A nanobody against a Bacillaceae DUF1428 protein

The target was a DUF1428 domain-containing protein from Bacillaceae. The site lay where helices met a set of strands, and it combined aromatic and aliphatic side chains with polar and acidic groups.

Target sequence: MYTTIYIYRVKRENVESFLDINEKASEIYLANGALEDNTYLADDISGDHGCSGLVDLIDIKDNEVVLFGQTVFRNKSHCEAVMKLVNDDEEINKLFNDMTEIIDLSKVVTASFIKAVN

Starting nanobody: EVQLVESGGGLVQPGGSLRLSCAASGFTISKYVMGWFRQAPGQEREFVAAINGSGSRADYSDSAEGRFTISRDNAKNTVYLQMNSLKPEDTGVYFCARLGPNRFSPSPVVWGQGTQVTVSS

The predicted pose of the binder on its target:
Amino acid sequence: MYTTIYIYRVKRENVESFLDINEKASEIYLANGALEDNTYLADDISGDHGCSGLVDLIDIKDNEVVLFGQTVFRNKSHCEAVMKLVNDDEEINKLFNDMTEIIDLSKVVTASFIKAVN
Amino acid sequence: EVQLVESGGGLVQPGGSLRLSCAASGFTISKYVMGWFRQAPGQEREFVAAINGSGSRADYSDSAEGRFTISRDNAKNTVYLQMNSLKPEDTGVYFCARLGPNRFSPSPVVWGQGTQVTVSS
């Protein structure tokens, strides 16, 4: 299993638009072979029991809502194949342009992980 | 054949200006988010700027904000980077790219060959 995660900081007035565009994009990733595509609203990111919170690691403004996105693939090669198909999709590029009006592309946090095996 | 060809690089003194151009062929840039990246010697390529298909929105790295301006001329199928107040740390190879989404994280899918910018006295 291979997963890529995304952290978005979205102005409160744009959250509804973000979720609408994201739902349409999610359908395209799934149709092109992604195993899962999930989006979550932040609940508690301030840390607990002496642990650091996400708020300690990234700059979050008072008027922003934090969202967590995740896409799951069989492996890195599968991820690359799905992304190649998706990036050629005409509607995904339209949704990408729409998203540029409501988020700062330079501020998207991303990381990729391989399932630990035992 | 899809191509991006950069031009306009050169040697310039600190505080100077340069205007980079990126001519696209084989596709129509008006449908895509386009961007500029740069690579200093021994470094990975880093994001500089992006502009959406209509040109209504542009985003910049912290180091470019306030000094650089990305623009597009869709009729000429060309993207520009106006670089002002250049510093030695801006030295590197500048690449034009067509960006696709990686779940709305901008991901280069087509690269140009790059143009050298050198800021030195």
């Amino acid at each position: 299993m291979y997963t890529t995660i995304y952290i978005y900081r979205v102005k409160r007035e744009n959250v509804e638009s973000f979720l609408d565009i994201n739902e349409k994009a999610s359908e395209i990733y799934l149709a092109n072979g992604a195993l899962e595509d999930n989006t979550y609203l932040a609940d508690d990111i301030s840390g607990d029991h002496g642990c650091s919170g996400l708020v300690d690691l990234i700059d979050i403004k008072d008027n922003e809502v934090v969202l967590f996105g995740q896409t799951v693939f069989r492996n890195k090669s599968h991820c690359e194949a799905v992304m190649k198909l998706v990036n050629d999709d005409e509607e995904i590029n339209k949704l990408f342009n729409d998203m540029t009006e409501i988020i700062d592309l330079s501020k998207v946090v991303t990381a990729s992980f391989i399932k630990a095996v035992n | 054949e899809v191509q991006l060809v950069e031009s306009g690089g050169g040697l310039v003194q600190p505080g100077g200006s340069l205007r980079l151009s990126c001519a696209a062929s084989g596709f129509t840039i008006s449908k895509y988010v386009m961007g500029w990246f740069r690579q200093a010697p021994g470094q990975e390529r880093e994001f500089v700027a992006a502009i959406n298909g209509s040109g209504s929105r542009a985003d910049y790295s912290d180091s470019a904000e306030g000094r650089f301006t990305i623009s597009r001329d869709n009729a000429k199928n060309t993207v520009y980077l106006q670089m002002n107040s250049l510093k030695p740390e801006d030295t590197g190879v500048y690449f034009c790219a067509r960006l696709g989404p990686n779940r709305f994280s901008p991901s280069p899918v087509v690269w140009g060959q790059g143009t050298q910018v050198t800021v030195s006295s």

All structures and outcomes here came from computational prediction, and none was measured in a laboratory. Numbering runs sequentially along each chain, without an antibody scheme, and residues belong to the binder unless assigned to the target. Each variant was made from the template, the best design up to that point, and compared with it.

1. N102Q lengthened a CDR3 amide that lay against target Y6 and hydrogen-bonded to it. The substitution was expected to enhance affinity and entered the template. Glutamine kept both interactions and also reached target M83, so the extra methylene probably helped it span the gap between strand and helix.

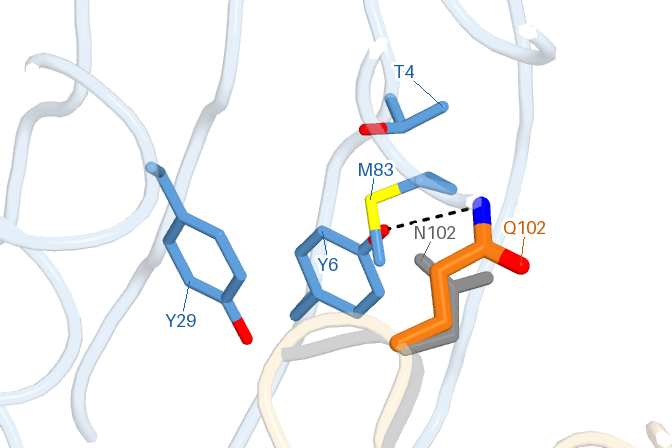
N102Q is shown with the old side chain in gray, the new one in orange, and target T4, Y6, Y29 and M83 in blue. These views use one predicted model apiece and draw its polar contacts as dashes; only those that persist from model to model count as bonds in the text.

2. P101M and V109N changed a CDR3 proline resting on target I92 and F96 and a valine touching target N87. The pair was far inferior by the score, and no reliable complex was predicted. Losing proline's constraint on the loop may have mattered, though neither substitution was tested alone.

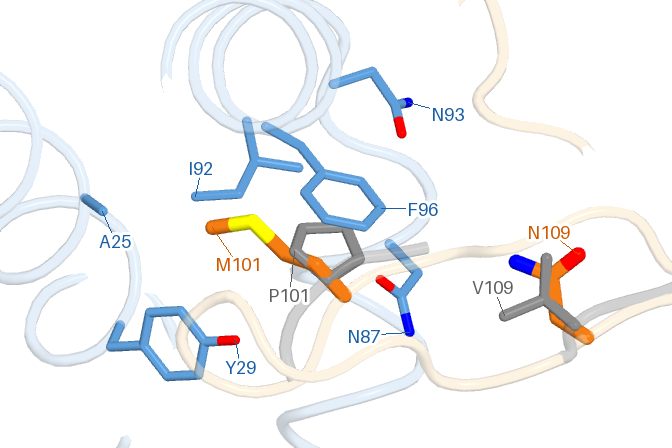
P101M and V109N appear near target N87, I92, N93 and F96.

3. L99I and P106L altered a CDR3 leucine that only grazed target N93 and F96 and a proline lying against target L105. This variant was superior by the score, and both substitutions were carried forward. I99 settled against target F96, while L106 kept the contact with target L105. Nearby, P101 gained target N87 and N93, and Q102 traded its interactions with target Y6 for a hydrogen bond to target N87. The loop seemed to have reseated with a better nonpolar fit, an effect that could be credited only to the pair.

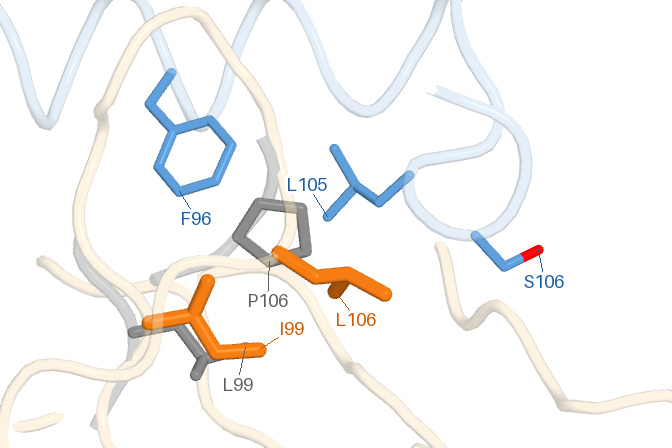
L99I and P106L are drawn with target F96, L105 and S106.

4. T28S removed a methyl group from a CDR1 residue with no lasting target contact. Predicted affinity was essentially unchanged, and the template was kept. Serine also stayed clear of the target, which probably explained the indifference.

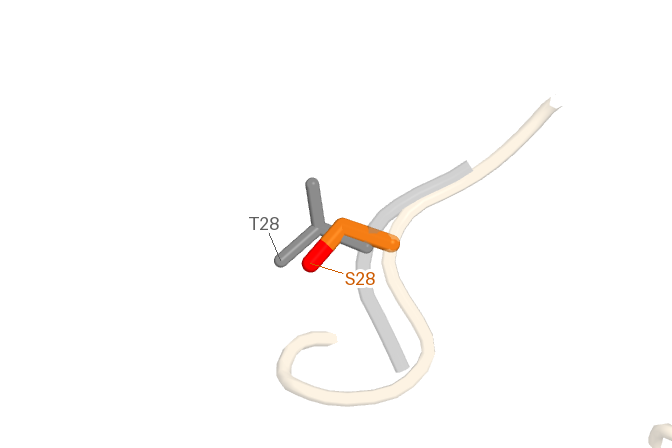
T28S is shown with no target residue close enough to draw.

5. D59R and S105L were made together. In CDR2, D59 had hydrogen-bonded to the backbone of target L105 and touched the like-charged target D104, while S105 in CDR3 had rested on target Y6. The variant was expected to reduce affinity greatly and could not be placed on the target with confidence. Although arginine offered a complementary charge, a lost backbone bond or the bulk of either new side chain may have outweighed it.

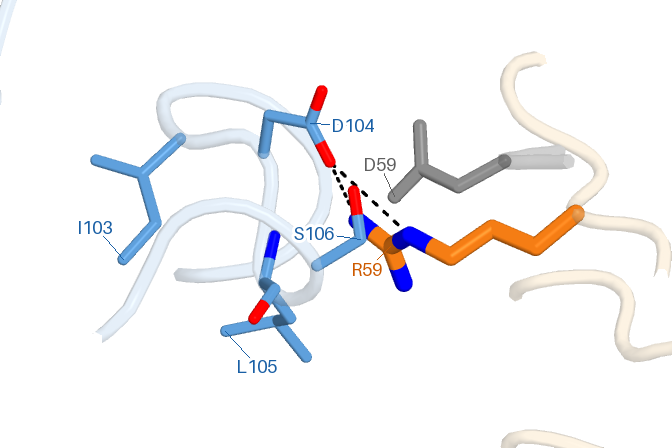
D59R appears beside target I103, D104, L105 and S106.

6. R103S shortened a heavily connected CDR3 residue. The arginine had formed a salt bridge with target D37, hydrogen-bonded to target Y8, N22, T39 and the N38 backbone, and lain against target Y6, Y29 and G69. By the score, the variant was about level with the template, and it was not adopted. Serine preserved the bonds from its own backbone to target Y8 and Y29 and both touched and hydrogen-bonded to target Y6, although its neighbors lost some contacts. The long polar network therefore appeared replaceable in this setting.

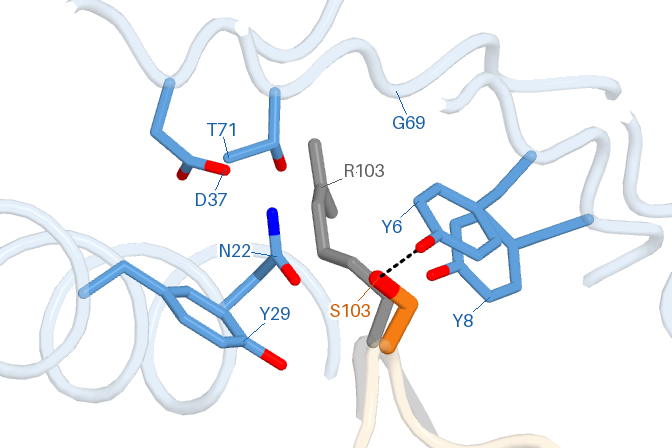
R103S is shown among target Y6, Y8, N22, Y29 and D37.

7. N52H and V109L replaced a CDR2 asparagine hydrogen-bonded to target T100 and E101 and the valine beside target N87. A large loss of affinity was predicted, with no dependable binding geometry. Histidine may have been unable to reproduce the compact amide's bonds, but the larger leucine could also have contributed.

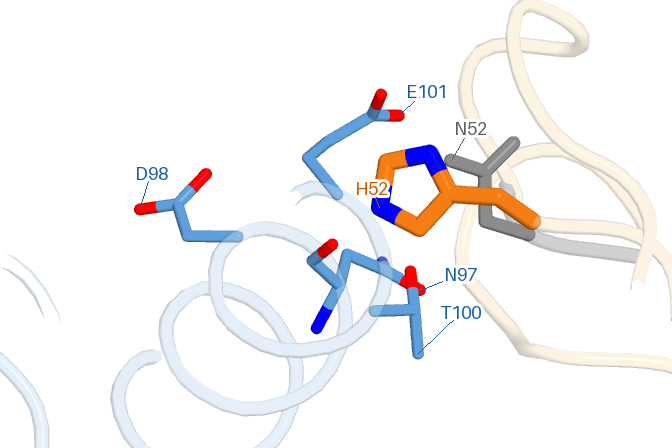
N52H is drawn near target N97, D98, T100 and E101.

8. S107N changed a CDR3 serine that had no consistent partner on the target. It was expected to enhance affinity and became part of the template. Asparagine found no steady partner either, and F104 lost its contact with target N22. The contacts did not explain the gain.

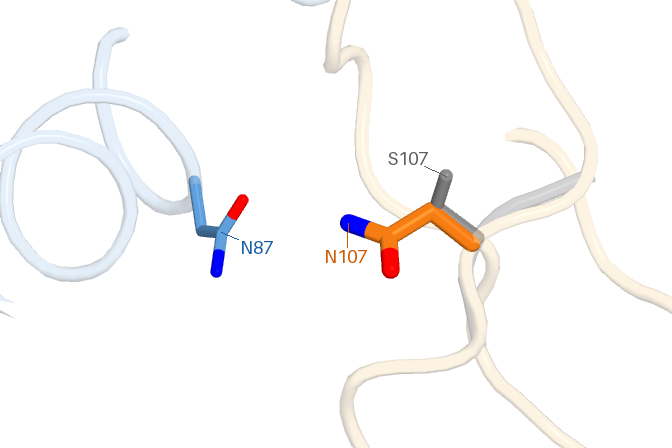
S107N is shown with target N87.

9. R103I put a branched hydrocarbon in place of the arginine that reached target N22, D37 and T39. The result was far inferior by the score. Isoleucine retained the backbone bonds to target Y8 and Y29 and the contact with target Y6, and L106 gained target S106, but the side-chain polar bonds were gone. Since serine had been tolerated on an earlier template, losing arginine seemed an insufficient explanation. More likely, these polar surroundings disfavored a bulky group unable to hydrogen-bond.

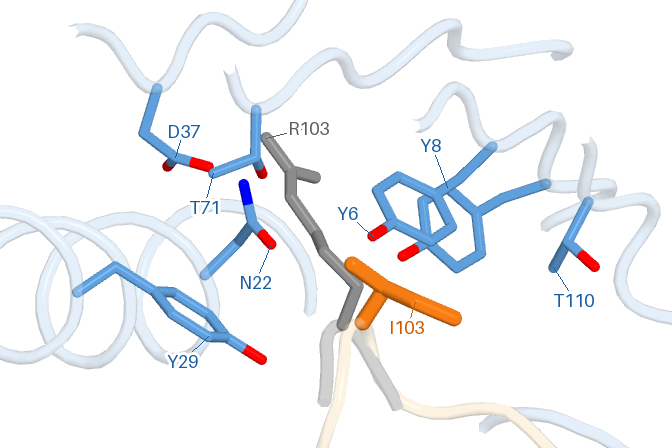
R103I appears among target Y6, Y8, N22, Y29 and D37.

10. V33M and R57N changed a CDR1 valine lying on target F96 and a CDR2 arginine bonded to the backbone of target T100. Together they were expected to reduce affinity sharply, and the complex became uncertain. Methionine might have crowded the aromatic ring, or asparagine might have fallen short of the backbone.

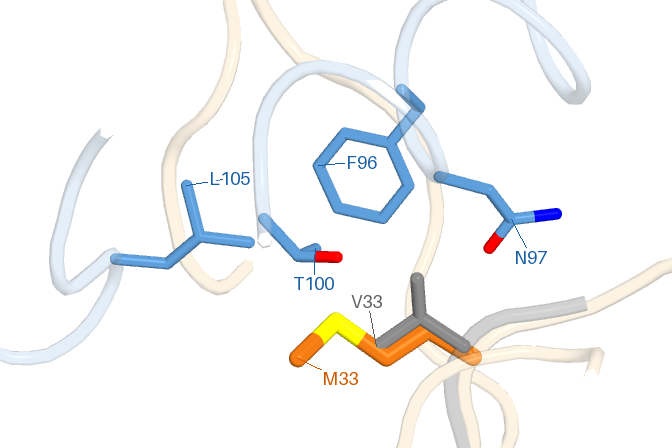
V33M is drawn with target F96, N97, T100 and L105.

11. K31N removed a CDR1 charge that paired with target E90, at a residue whose backbone bonded to target N97. The variant was neither superior nor inferior by the score, so lysine stayed. The backbone bond survived without the salt bridge, suggesting that the charge pair contributed little.

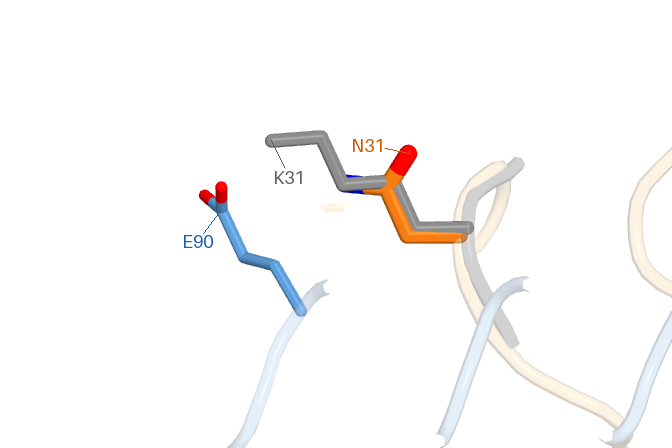
K31N is shown beside target E90.

12. R103S and S105N altered the arginine paired with target D37 and the nearby serine, both of which touched target Y6. Predicted affinity fell steeply, and no convincing arrangement emerged. The earlier tolerance of R103S pointed toward S105N or the combination, although the template had since acquired N107.

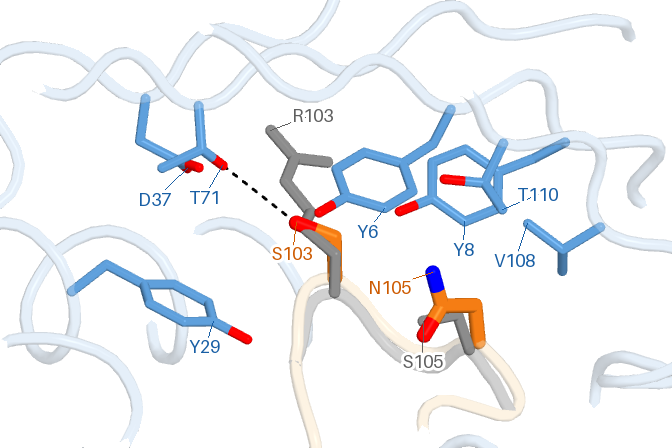
R103S and S105N appear with target Y6, Y8, Y29, D37, V108 and T110.

13. A50F and S105A enlarged a CDR2 alanine that just brushed target L105 and trimmed the serine on target Y6. Expected affinity hardly moved, and neither substitution was kept. F50 lay against target T100 and L105, A105 touched target Y6 and V108, and L106 gained target S106. However, D59 lost its bond to the target L105 backbone and F104 lost target L95, so gains and losses may have cancelled.

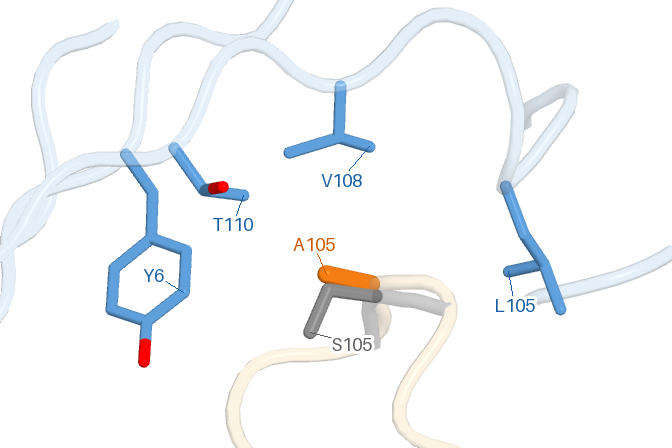
S105A is shown near target Y6, L105, V108 and T110.

14. L106Q introduced an amide where leucine had rested against target L105. This variant was far inferior by the score. Glutamine still touched that residue and even hydrogen-bonded to its backbone, while F104 exchanged target L95 for target N22. The new bond probably could not repay the cost of placing a polar group against a hydrophobic partner.

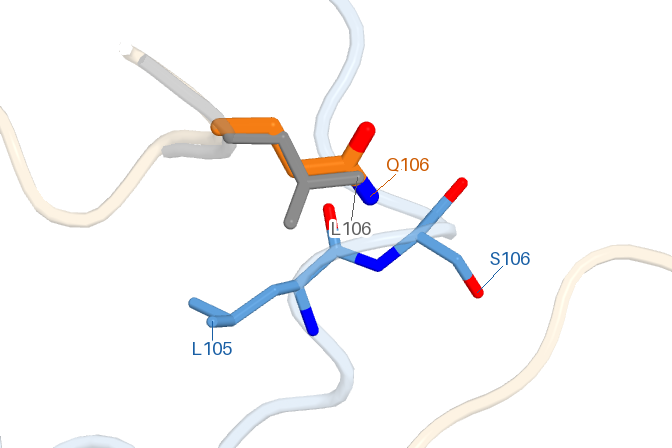
L106Q is drawn beside target L105 and S106.

15. R98S and P101I replaced a CDR3 arginine salt-bridged to target D88 and the proline nestled among target V86, N87, I92, N93 and F96. The pair was expected to reduce affinity greatly, leaving the binder without a trustworthy placement. Loss of the charge pair, a change in loop shape, or both could have been responsible.

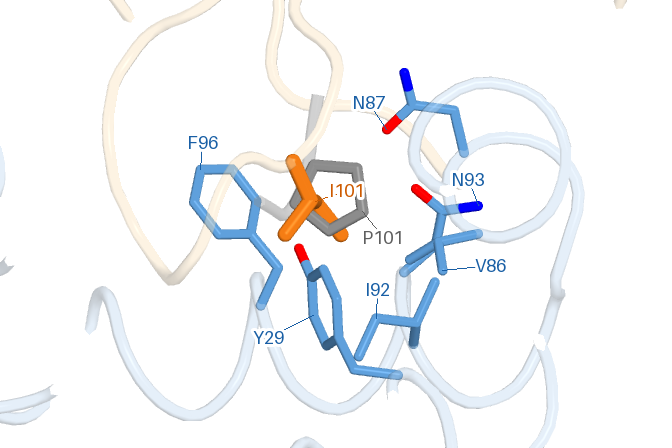
P101I appears among target V86, N87, I92, N93 and F96.

16. S105N alone enlarged the serine that rested on target Y6. It was inferior by the score. Asparagine touched target V108 and T110 instead of the tyrosine, and L106 gained target S106. A small residue seemed to fit best here, consistent with the tolerated alanine-containing pair and the unfavorable pairs containing leucine or asparagine. The penalty was milder than with R103S alongside, so R103 may have mattered more once its neighbor was disturbed.

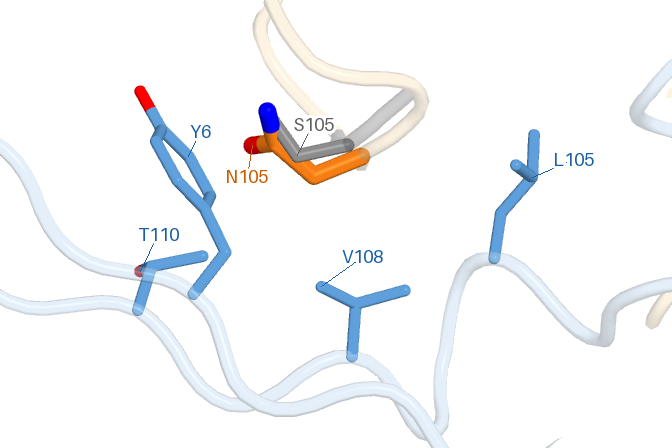
S105N is shown with target Y6, L105, V108 and T110.

17. F104R put a charge in place of the CDR3 ring surrounded by target I21, A25, L95, F96 and M99. A severe reduction in affinity was expected, and the prediction settled on no reliable complex. This hydrophobic pocket between helices probably offered little compensation for stripping water from arginine.

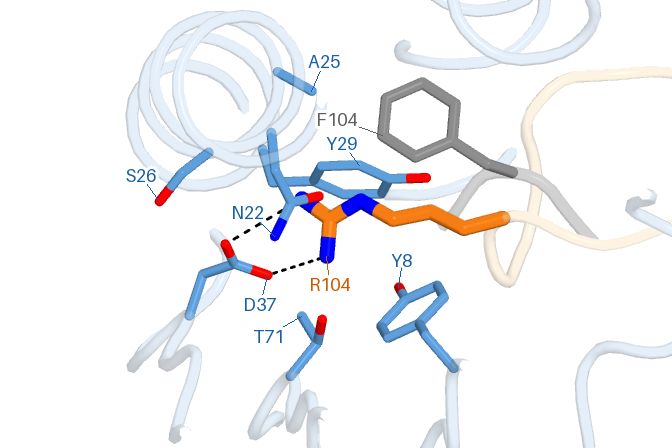
F104R is drawn near target Y8, N22, A25, Y29 and D37.

18. I99Y exchanged the isoleucine against target F96 for a larger aromatic residue. By the score it was far inferior, with no well-defined binding mode. Leucine and isoleucine had both been accommodated, so tyrosine was plausibly too large for the space.

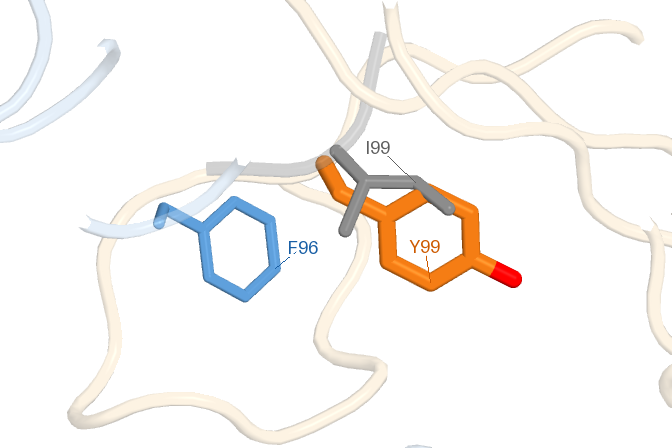
I99Y appears beside target F96.

19. P101W placed a bulky indole where proline met target V86, N87, I92, N93 and F96. The substitution was expected to reduce affinity greatly, and the binder's position became uncertain. As with the pairs containing methionine or isoleucine here, added bulk and lost backbone constraint were likely causes, and this variant isolated the position.

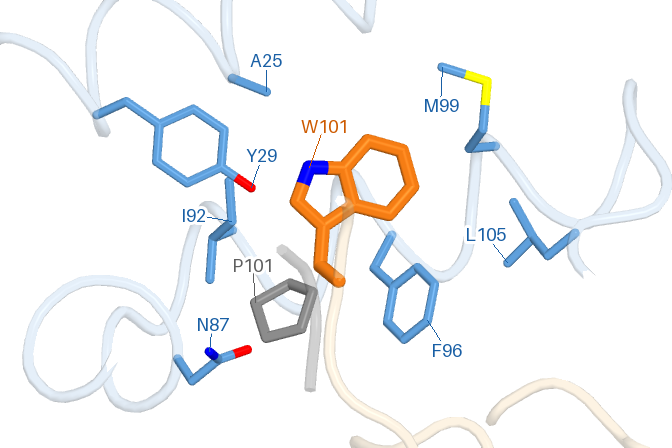
P101W is shown among target Y29, N87, I92, F96 and M99.

The best design was variant 8, which carried L99I, N102Q, P106L and S107N, all in CDR3. It was far superior to the starting nanobody by the score, and its interface was predicted with confidence. In that model, Q102 touched target M83 and again hydrogen-bonded to target Y6.

Final sequence: EVQLVESGGGLVQPGGSLRLSCAASGFTISKYVMGWFRQAPGQEREFVAAINGSGSRADYSDSAEGRFTISRDNAKNTVYLQMNSLKPEDTGVYFCARIGPQRFSLNPVVWGQGTQVTVSS

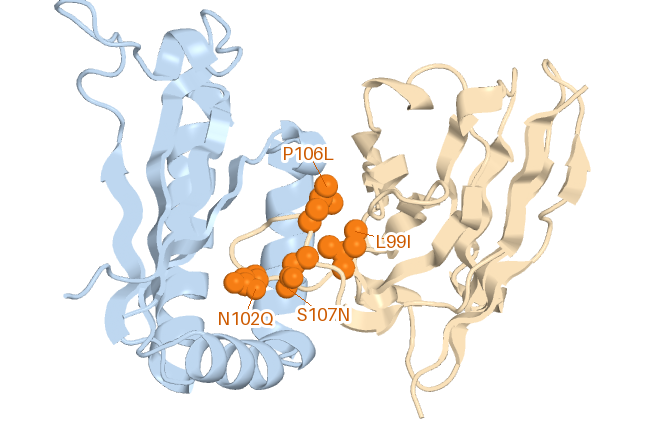
The whole final complex is shown with the target in pale blue, the binder in pale orange, and the side chains that differ from the start as orange spheres.

Overall, the predictions favored an interface carried by a closely fitted CDR3. They preferred phenylalanine at 104 in the hydrophobic pocket, proline at 101 against target I92 and F96, a medium aliphatic residue at 99 beside target F96, and a nonpolar residue at 106 against target L105. Toward the strands, they favored glutamine at 102 and a small residue at 105. Position 103 suited a polar side chain, most safely arginine, with its backbone bonded to target Y8 and Y29. Asparagine was preferred at 107 for no evident structural reason.

Outside CDR3, positions 28 and 31 tolerated the changes tried, while the case for retaining V33, N52, R57 and D59 rested only on paired substitutions. The predictions disfavored extra bulk at 99, 101 and 105, a branched hydrophobe at 103, a charge at 104 and an amide at 106. They rewarded modest changes that matched local size and polarity more consistently than changes that merely added contacts.